A minibinder against nucleoid-associated protein CA12_28400

The binder covered a largely helical surface of nucleoid-associated protein CA12_28400 from Alienimonas, formed by a stretch near the start of the target chain and another at its end. The starting design was a helical protein of 88 residues. All structures and binding effects described here were predicted by computer, not measured in a laboratory.

Target sequence: MFGKLGGLGNMAALASNFGEIQKRIKEVHRKTGEMIVTGSAGEGAVEVDVTGHGEMVACRIAPALLSGPENVAQLQSLVIEASNDAGKKAKAAAKEMISREAEDLNVPGLGDMLAKVGM

Starting binder sequence: SEEEEEEEVKAILIRIAINMIPEVMEEPNIEEEIKELPPEERKELLKFLFFVLEELEEFEEEEEDEEENEYQRRQIIKLINLLIKAQQ

The two are predicted to dock like this:
Amino acid sequence: MFGKLGGLGNMAALASNFGEIQKRIKEVHRKTGEMIVTGSAGEGAVEVDVTGHGEMVACRIAPALLSGPENVAQLQSLVIEASNDAGKKAKAAAKEMISREAEDLNVPGLGDMLAKVGM
Amino acid sequence: SEEEEEEEVKAILIRIAINMIPEVMEEPNIEEEIKELPPEERKELLKFLFFVLEELEEFEEEEEDEEENEYQRRQIIKLINLLIKAQQ
């Protein structure tokens, strides 16, 4: 529960515009799936691209990390770090998009609540 | 599928509406705020609350806390009654 979500006017706005809000939020969800966000580790030695939904779609590794088996542990650590960085950034970008689009729906606080349920 | 996603968004929005009701009912001036709503908005809200009440029954099929569901149902009914009273 997000504290200050509530108020009769907010509920009336949700009620009066429910179908349009539902349709608009579905469109936003599709748009977040189309965005691409890049995470990195090792000062760019490993980069990972994810969608706004968190799906990994690309990984780039500096050739120096592939010079021999002694680098395997470092490579594994950097891939994990870059993947986590990408996921964090993708979640933040999707949250910002949801919040911005929700402002157009005339229900104050709706965007924060949608972002917290993982939209 | 698009239809499953659309239903998921609807369920989320209805859950949000259910969670808003206790805070609305705790407002000290709720009856005056209801009277300040334009009559058309009161009518739409009343219709919506009956819809939410019906959807709450579907959520009771889950293994969630039945006491919480009963509390939420009673709060929805209380708000419905306040809206009906204001129509007079």

Every change was made in the binder, and each variant was built on and compared with the baseline, meaning the best design up to that point.

The first variant combined E8L, I34N and L49M, and predicted affinity rose. In the binder's first helix, Glu8 had made no lasting contact, whereas leucine reached target Met119. Met49, in the third helix, rested on target Met11, which the old leucine had only grazed. Asn34 kept the isoleucine's contact with target Leu8. Added nonpolar contact with the two methionines was a plausible source of the gain, and all three changes entered the baseline.

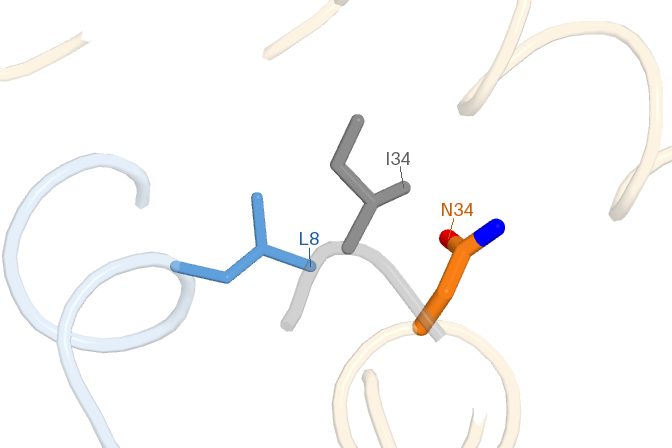
I34N beside target Leu8, with the old side chain in gray, the new one in orange and the target in blue. Here and below, any dashes link polar atoms that lie close in one sampled model; only those that persist from model to model count as bonds in the text.

With E6Q, V9F, I21Y and L45E, predicted affinity fell sharply, and the complex could not be modelled reliably. Binder Glu6 had formed a salt bridge with target Lys26, and Val9 had fitted against target Gln22, Ile25 and Met119. Binder Ile21 and Leu45 had both touched target Met11. The lost salt bridge, two bulky rings and a new charge on a nonpolar contact were all possible causes. The baseline stayed.

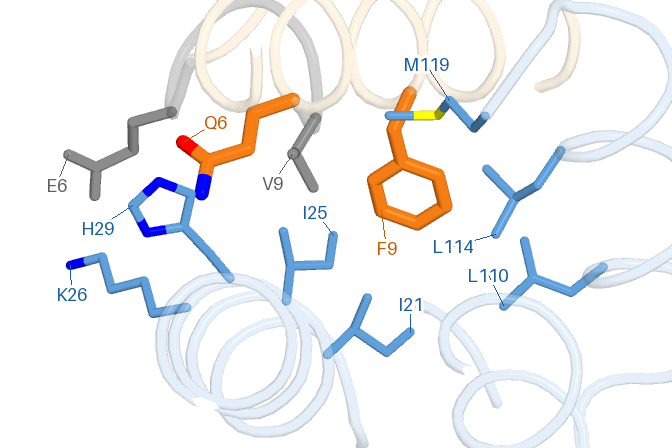
V9F and E6Q among target residues including Ile25, Lys26 and Met119.

L13V with I14T made a poorer predicted binder and was dropped. Leu13, in the binder's first helix, had spanned target Phe18, Ile21, Gln22 and Ile25, but the shorter valine reached only Phe18. Threonine at binder position 14 lost the isoleucine's contact with that ring. Both changes thinned the nonpolar cover of this patch, which probably explained the result.

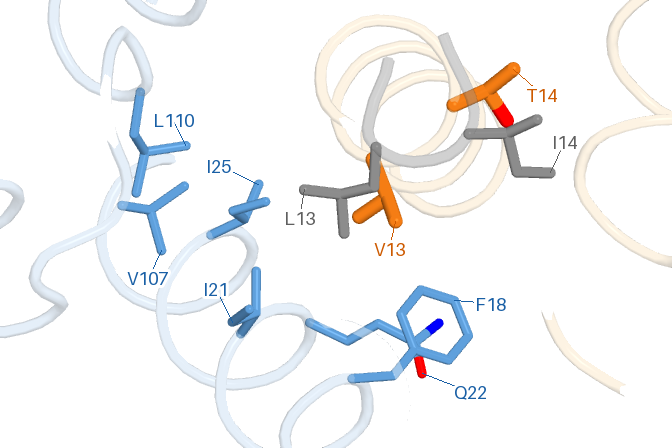
L13V and I14T near target Phe18, Ile21, Gln22 and Ile25.

The pair R15I and I16K scored far below the baseline, with no dependable model of the complex, and was discarded. Binder Arg15 had only brushed target Met113, while Ile16 had sat among target Val107, Leu110 and Met113. Burying a charged lysine in that hydrophobic cluster seemed the likelier problem, though it was not tested alone.

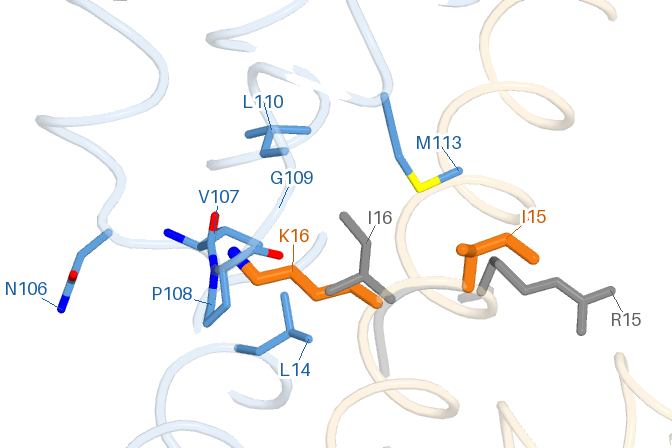
I16K and R15I overlaid on the baseline's pose, near target Val107, Leu110 and Met113.

E5H, M20S and F48D together were predicted to impair binding severely, leaving the binder's placement uncertain. Binder Glu5 had hydrogen-bonded to target His29, Met20 had lain against target Asn10 and Met11, and Phe48 had covered target Leu14, Ala15 and Phe18. Serine and aspartate were small, polar substitutes for two large hydrophobic groups and probably could not cover those surfaces. None of the changes was kept.

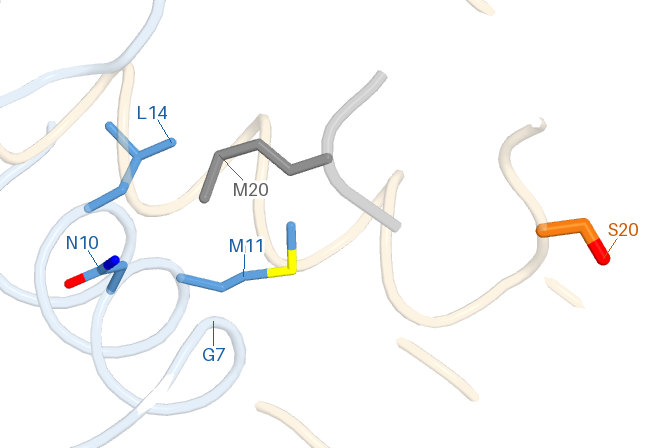
M20S overlaid on the baseline's pose, near target Gly7, Asn10, Met11 and Leu14.

For L13S with E41L, the predicted effect was negative, and the baseline held. Like valine before it, serine at binder position 13 retained target Phe18 but lost Ile21, Gln22 and Ile25. Position 41, in the third helix, stayed at the fringe of the interface with either side chain. The repeated pattern suggested that position 13 needed leucine's reach.

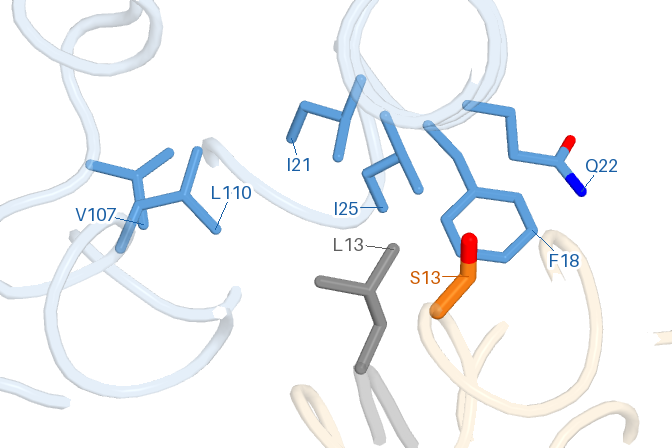
L13S facing target Phe18, Ile21, Gln22 and Ile25.

V9I and E33L gave a better predicted binder, which became the baseline. Isoleucine, one carbon larger than valine, kept the contacts of binder position 9 with target Gln22, Ile25 and Met119 and added Lys26. In the second helix, Leu33 gave up the glutamate's hydrogen bonds to the backbone of target Gly6, Gly7 and Leu8, but binder Glu27 gained one to Leu8. A closer fit at position 9 may have helped while Glu27 offset the loss.

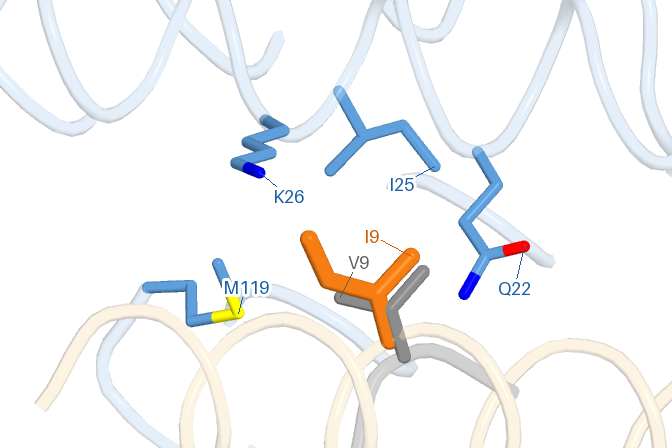
V9I among target Gln22, Ile25, Lys26 and Met119.

Predicted affinity fell with A17Y and E27R, and neither was retained. Binder Tyr17 made fuller contact with target Met11 and Leu14 than alanine had and hydrogen-bonded to the Met11 backbone, but binder Phe48 lost both residues, as though displaced. In the loop after the first helix, Arg27 touched target Gly6 but lacked the glutamate's bonds to the Gly7 and Leu8 backbone. Arginine, a hydrogen-bond donor, could not replace an acceptor there.

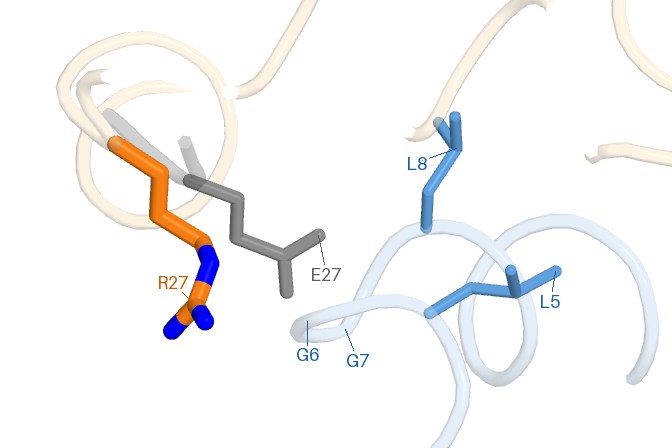
E27R beside target Leu5, Gly6, Gly7 and Leu8.

A variant carrying E5L, I12V, M25L and E41G scored above the baseline and replaced it. Binder Leu5 lost the glutamate's hydrogen bond to target His29 but stayed against that ring and also reached target Met119. Binder Val12, though smaller than isoleucine, kept target Met113 and Val117 and added Leu114. Binder Leu25 and Gly41 made no persistent contact, so the gain was most easily attributed to nonpolar fit against the target's C-terminal end.

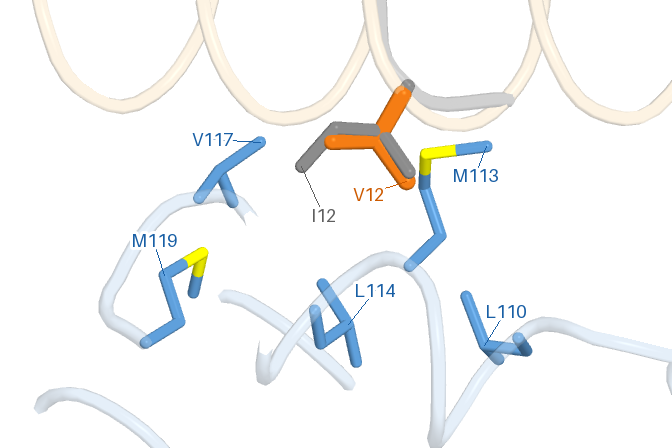
I12V near target Met113, Leu114 and Val117.

E6D, M20Q, V24I and L37M left predicted affinity essentially unchanged and were not adopted. Binder Asp6 preserved the salt bridge to target Lys26, and Ile24 touched target Gly7, Leu8 and Met11 as valine had. Binder Gln20 only skimmed target Asn10 and Met11, where methionine had rested, and Met37 kept target Phe2 but lost Leu5 and Ala12. These losses were apparently minor or offset elsewhere.

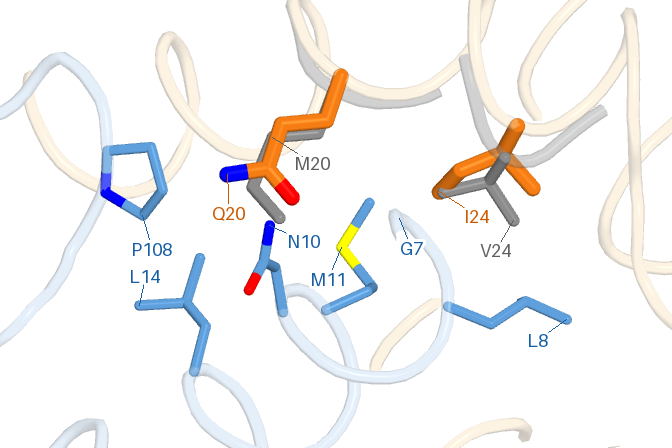
V24I and M20Q near target Gly7, Leu8, Asn10 and Met11.

The predicted effect of V24L with L33Q was neutral, so the baseline remained. Leucine at binder position 24 met the same target Gly7, Leu8 and Met11, suggesting room for any medium aliphatic side chain. Binder Gln33 hydrogen-bonded to the backbone of target Gly7 and Leu8, which its leucine predecessor could not do. Binder Glu27 already bonded to both, perhaps leaving little to gain.

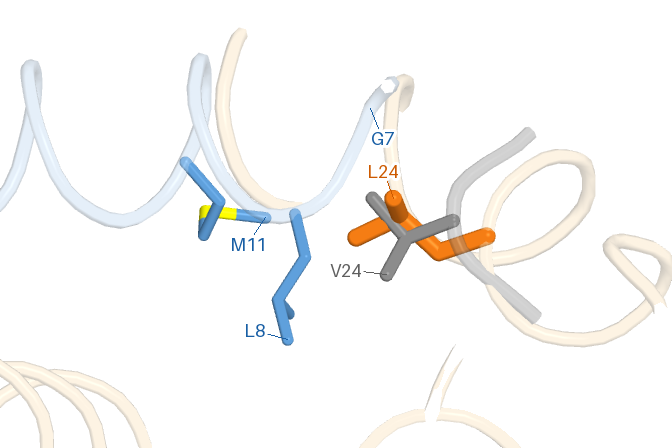
V24L against target Gly7, Leu8 and Met11.

E6A with L13W produced a much poorer predicted binder with no reliable bound arrangement, and was rejected. Alanine removed the charge that had paired binder position 6 with target Lys26. Tryptophan put a large double ring where binder Leu13 had fitted among target Phe18, Ile21 and Gln22. Crowding was plausible, but its cost could not be separated from that of the missing salt bridge.

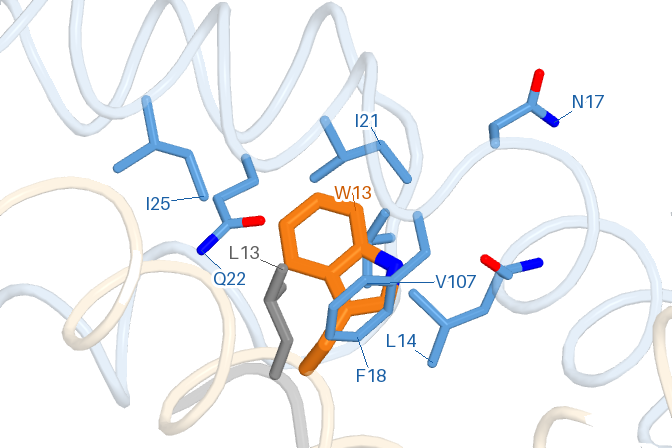
L13W overlaid on the baseline's pose, near target Phe18, Ile21 and Gln22.

L8M, K10F, I21K and E27L brought a steep fall in predicted affinity and were set aside. Binder Leu8 had touched target Val117 and Met119, Lys10 had lain against target Phe18, and Ile21 had grazed target Met11. Leucine could not reproduce Glu27's hydrogen bonds to the target backbone, and the new lysine put a charge near a methionine. With no trustworthy model of this complex, the cause remained open.

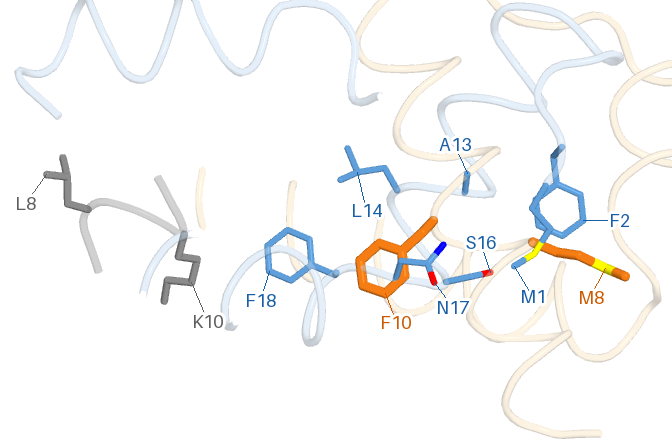
K10F and L8M overlaid on the baseline's pose, with target residues including Phe2, Leu14 and Phe18.

I9W and F48W were predicted to impair binding greatly and were not kept. Binder Trp9 turned toward target Phe18 and Ile21, leaving the isoleucine's contacts with Lys26 and Met119, and the salt bridge from binder Glu6 disappeared. Trp48 met the same target Met11, Leu14, Ala15 and Phe18 as phenylalanine had. The disturbance pointed to excess bulk at position 9, consistent with the earlier variant containing V9F.

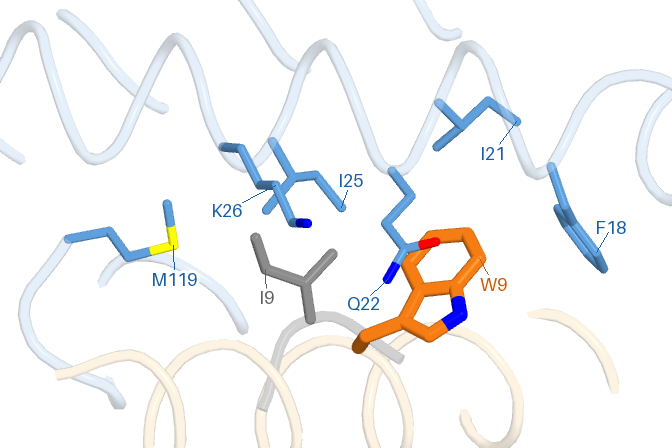
I9W among target Phe18, Ile21, Gln22, Ile25, Lys26 and Met119.

With E27Q and L33M, the design scored about level with the baseline, which stood. Binder Gln27 kept the hydrogen bonds to the backbone of target Gly7 and Leu8 and added one to Leu5. Binder Met33 settled against target Leu5, which leucine had touched only lightly. Since glutamine could still accept hydrogen bonds, that ability seemed to matter more at position 27 than negative charge.

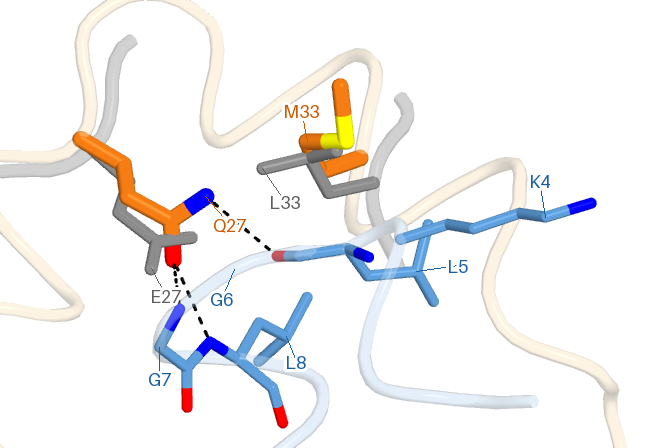
E27Q and L33M beside target Leu5, Gly6, Gly7 and Leu8.

E6D with I16Y was predicted to improve binding, and both changes joined the baseline. Binder Tyr16 kept the isoleucine's contacts with target Val107, Leu110 and Met113, extended to Pro108 and hydrogen-bonded to its backbone. The ring suited the hydrophobic cluster while offering a hydroxyl to the target's loop. Binder Asp6 maintained the salt bridge to target Lys26. E6D had earlier appeared in a neutral variant, making tyrosine the likelier, though unproven, contributor.

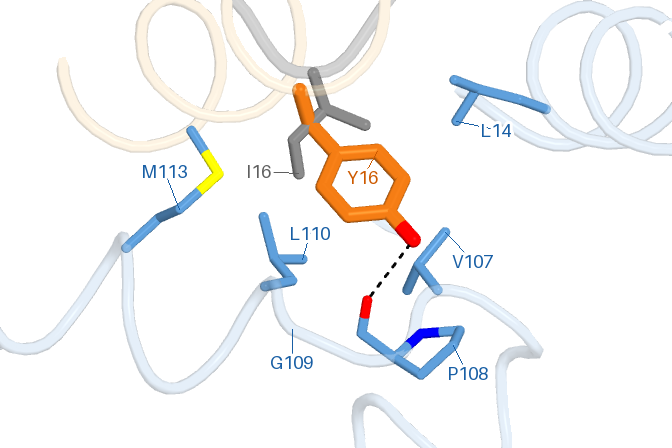
I16Y near target Val107, Pro108, Leu110 and Met113.

L37F and L45T lowered predicted affinity and were dropped. In the loop before the binder's third helix, Leu37 had touched target Phe2, Leu5 and Leu8. Phenylalanine kept Leu5 but traded the other two for the small Gly9, Ala12 and Ala13. Binder Thr45 made only faint contact with target Met11 and Ala12, where leucine had sat firmly. Both changes plausibly loosened the hydrophobic fit.

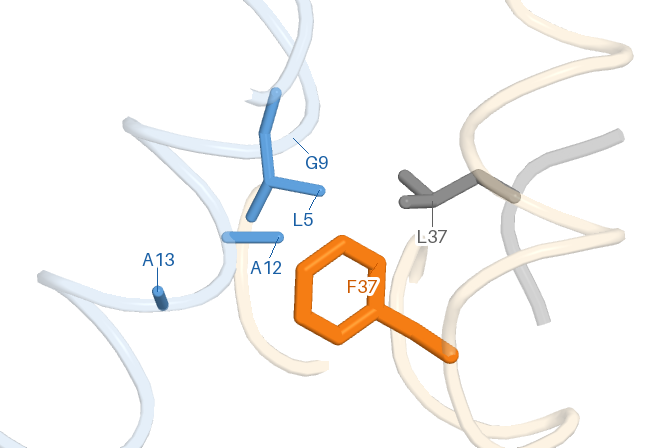
L37F near target Leu5, Gly9, Ala12 and Ala13, with the old binder overlaid on the new pose.

The variant with P38L and F48E scored below the baseline and did not replace it. Binder Pro38 had rested on target Phe2, a contact that leucine lost, and neighbouring Leu37 lost it too. Binder Glu48 still reached target Ala15 and Phe18 but no longer Leu14. Proline may have held the loop in shape, and a carboxylate was probably a poor partner for the nonpolar patch.

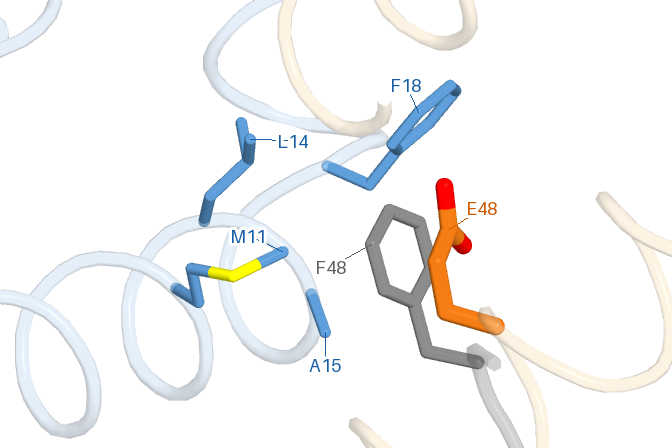
F48E facing target Met11, Leu14, Ala15 and Phe18.

For I9D, R15V and F51I, the predicted effect was strongly negative, and the baseline was retained. Binder Asp9 stayed near target Gln22, Ile25 and Lys26 but lost Met119 and placed a charge beside Ile25. Binder Val15 touched target Met113 as arginine had, while Ile51 lost the phenylalanine's contact with target Phe18. Charge at a hydrophobic position and a more exposed Phe18 were both likely costs.

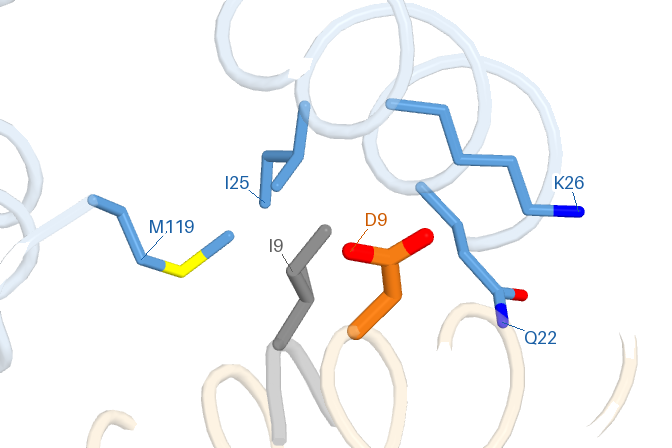
I9D among target Gln22, Ile25, Lys26 and Met119.

The best design overall was the baseline reached with E6D and I16Y. It also carried E5L, E8L, V9I, I12V, M25L, E33L, I34N, E41G and L49M, and was a far better predicted binder than the start, with a confidently modelled interface.

Final binder sequence: SEEELDELIKAVLIRYAINMIPEVLEEPNIEELNKELPPEGRKELLKFMFFVLEELEEFEEEEEDEEENEYQRRQIIKLINLLIKAQQ

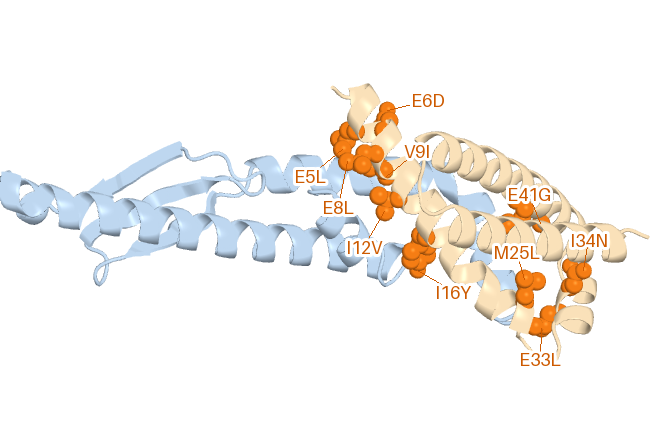
The final complex, with the target in pale blue, the binder in pale orange and side chains that differ from the start as orange spheres.

Because changes always came in groups, the preferences of single positions remained inferences. The predictions favored an aliphatic face on the binder's first helix: Leu5, Leu8, Ile9 and Val12 against the target's C-terminal end, with Ile9 also meeting target Ile25 and Leu13 covering target Phe18 and Ile21. They favored tyrosine at binder position 16, an acid at 6 for target Lys26, and a hydrogen-bond acceptor at 27 for the target backbone around Gly7. Binder Leu37 and Pro38 suited target Phe2, Leu45 and Met49 suited target Met11, and Phe48 and Phe51 suited target Phe18. Binder position 24 accepted several aliphatic side chains, and 33 accepted polar or nonpolar ones. The predictions argued against large rings at binder positions 9 and 13, shorter side chains at 13, loss of the acid at 6, and charges at the hydrophobic positions 9, 16, 45 and 48.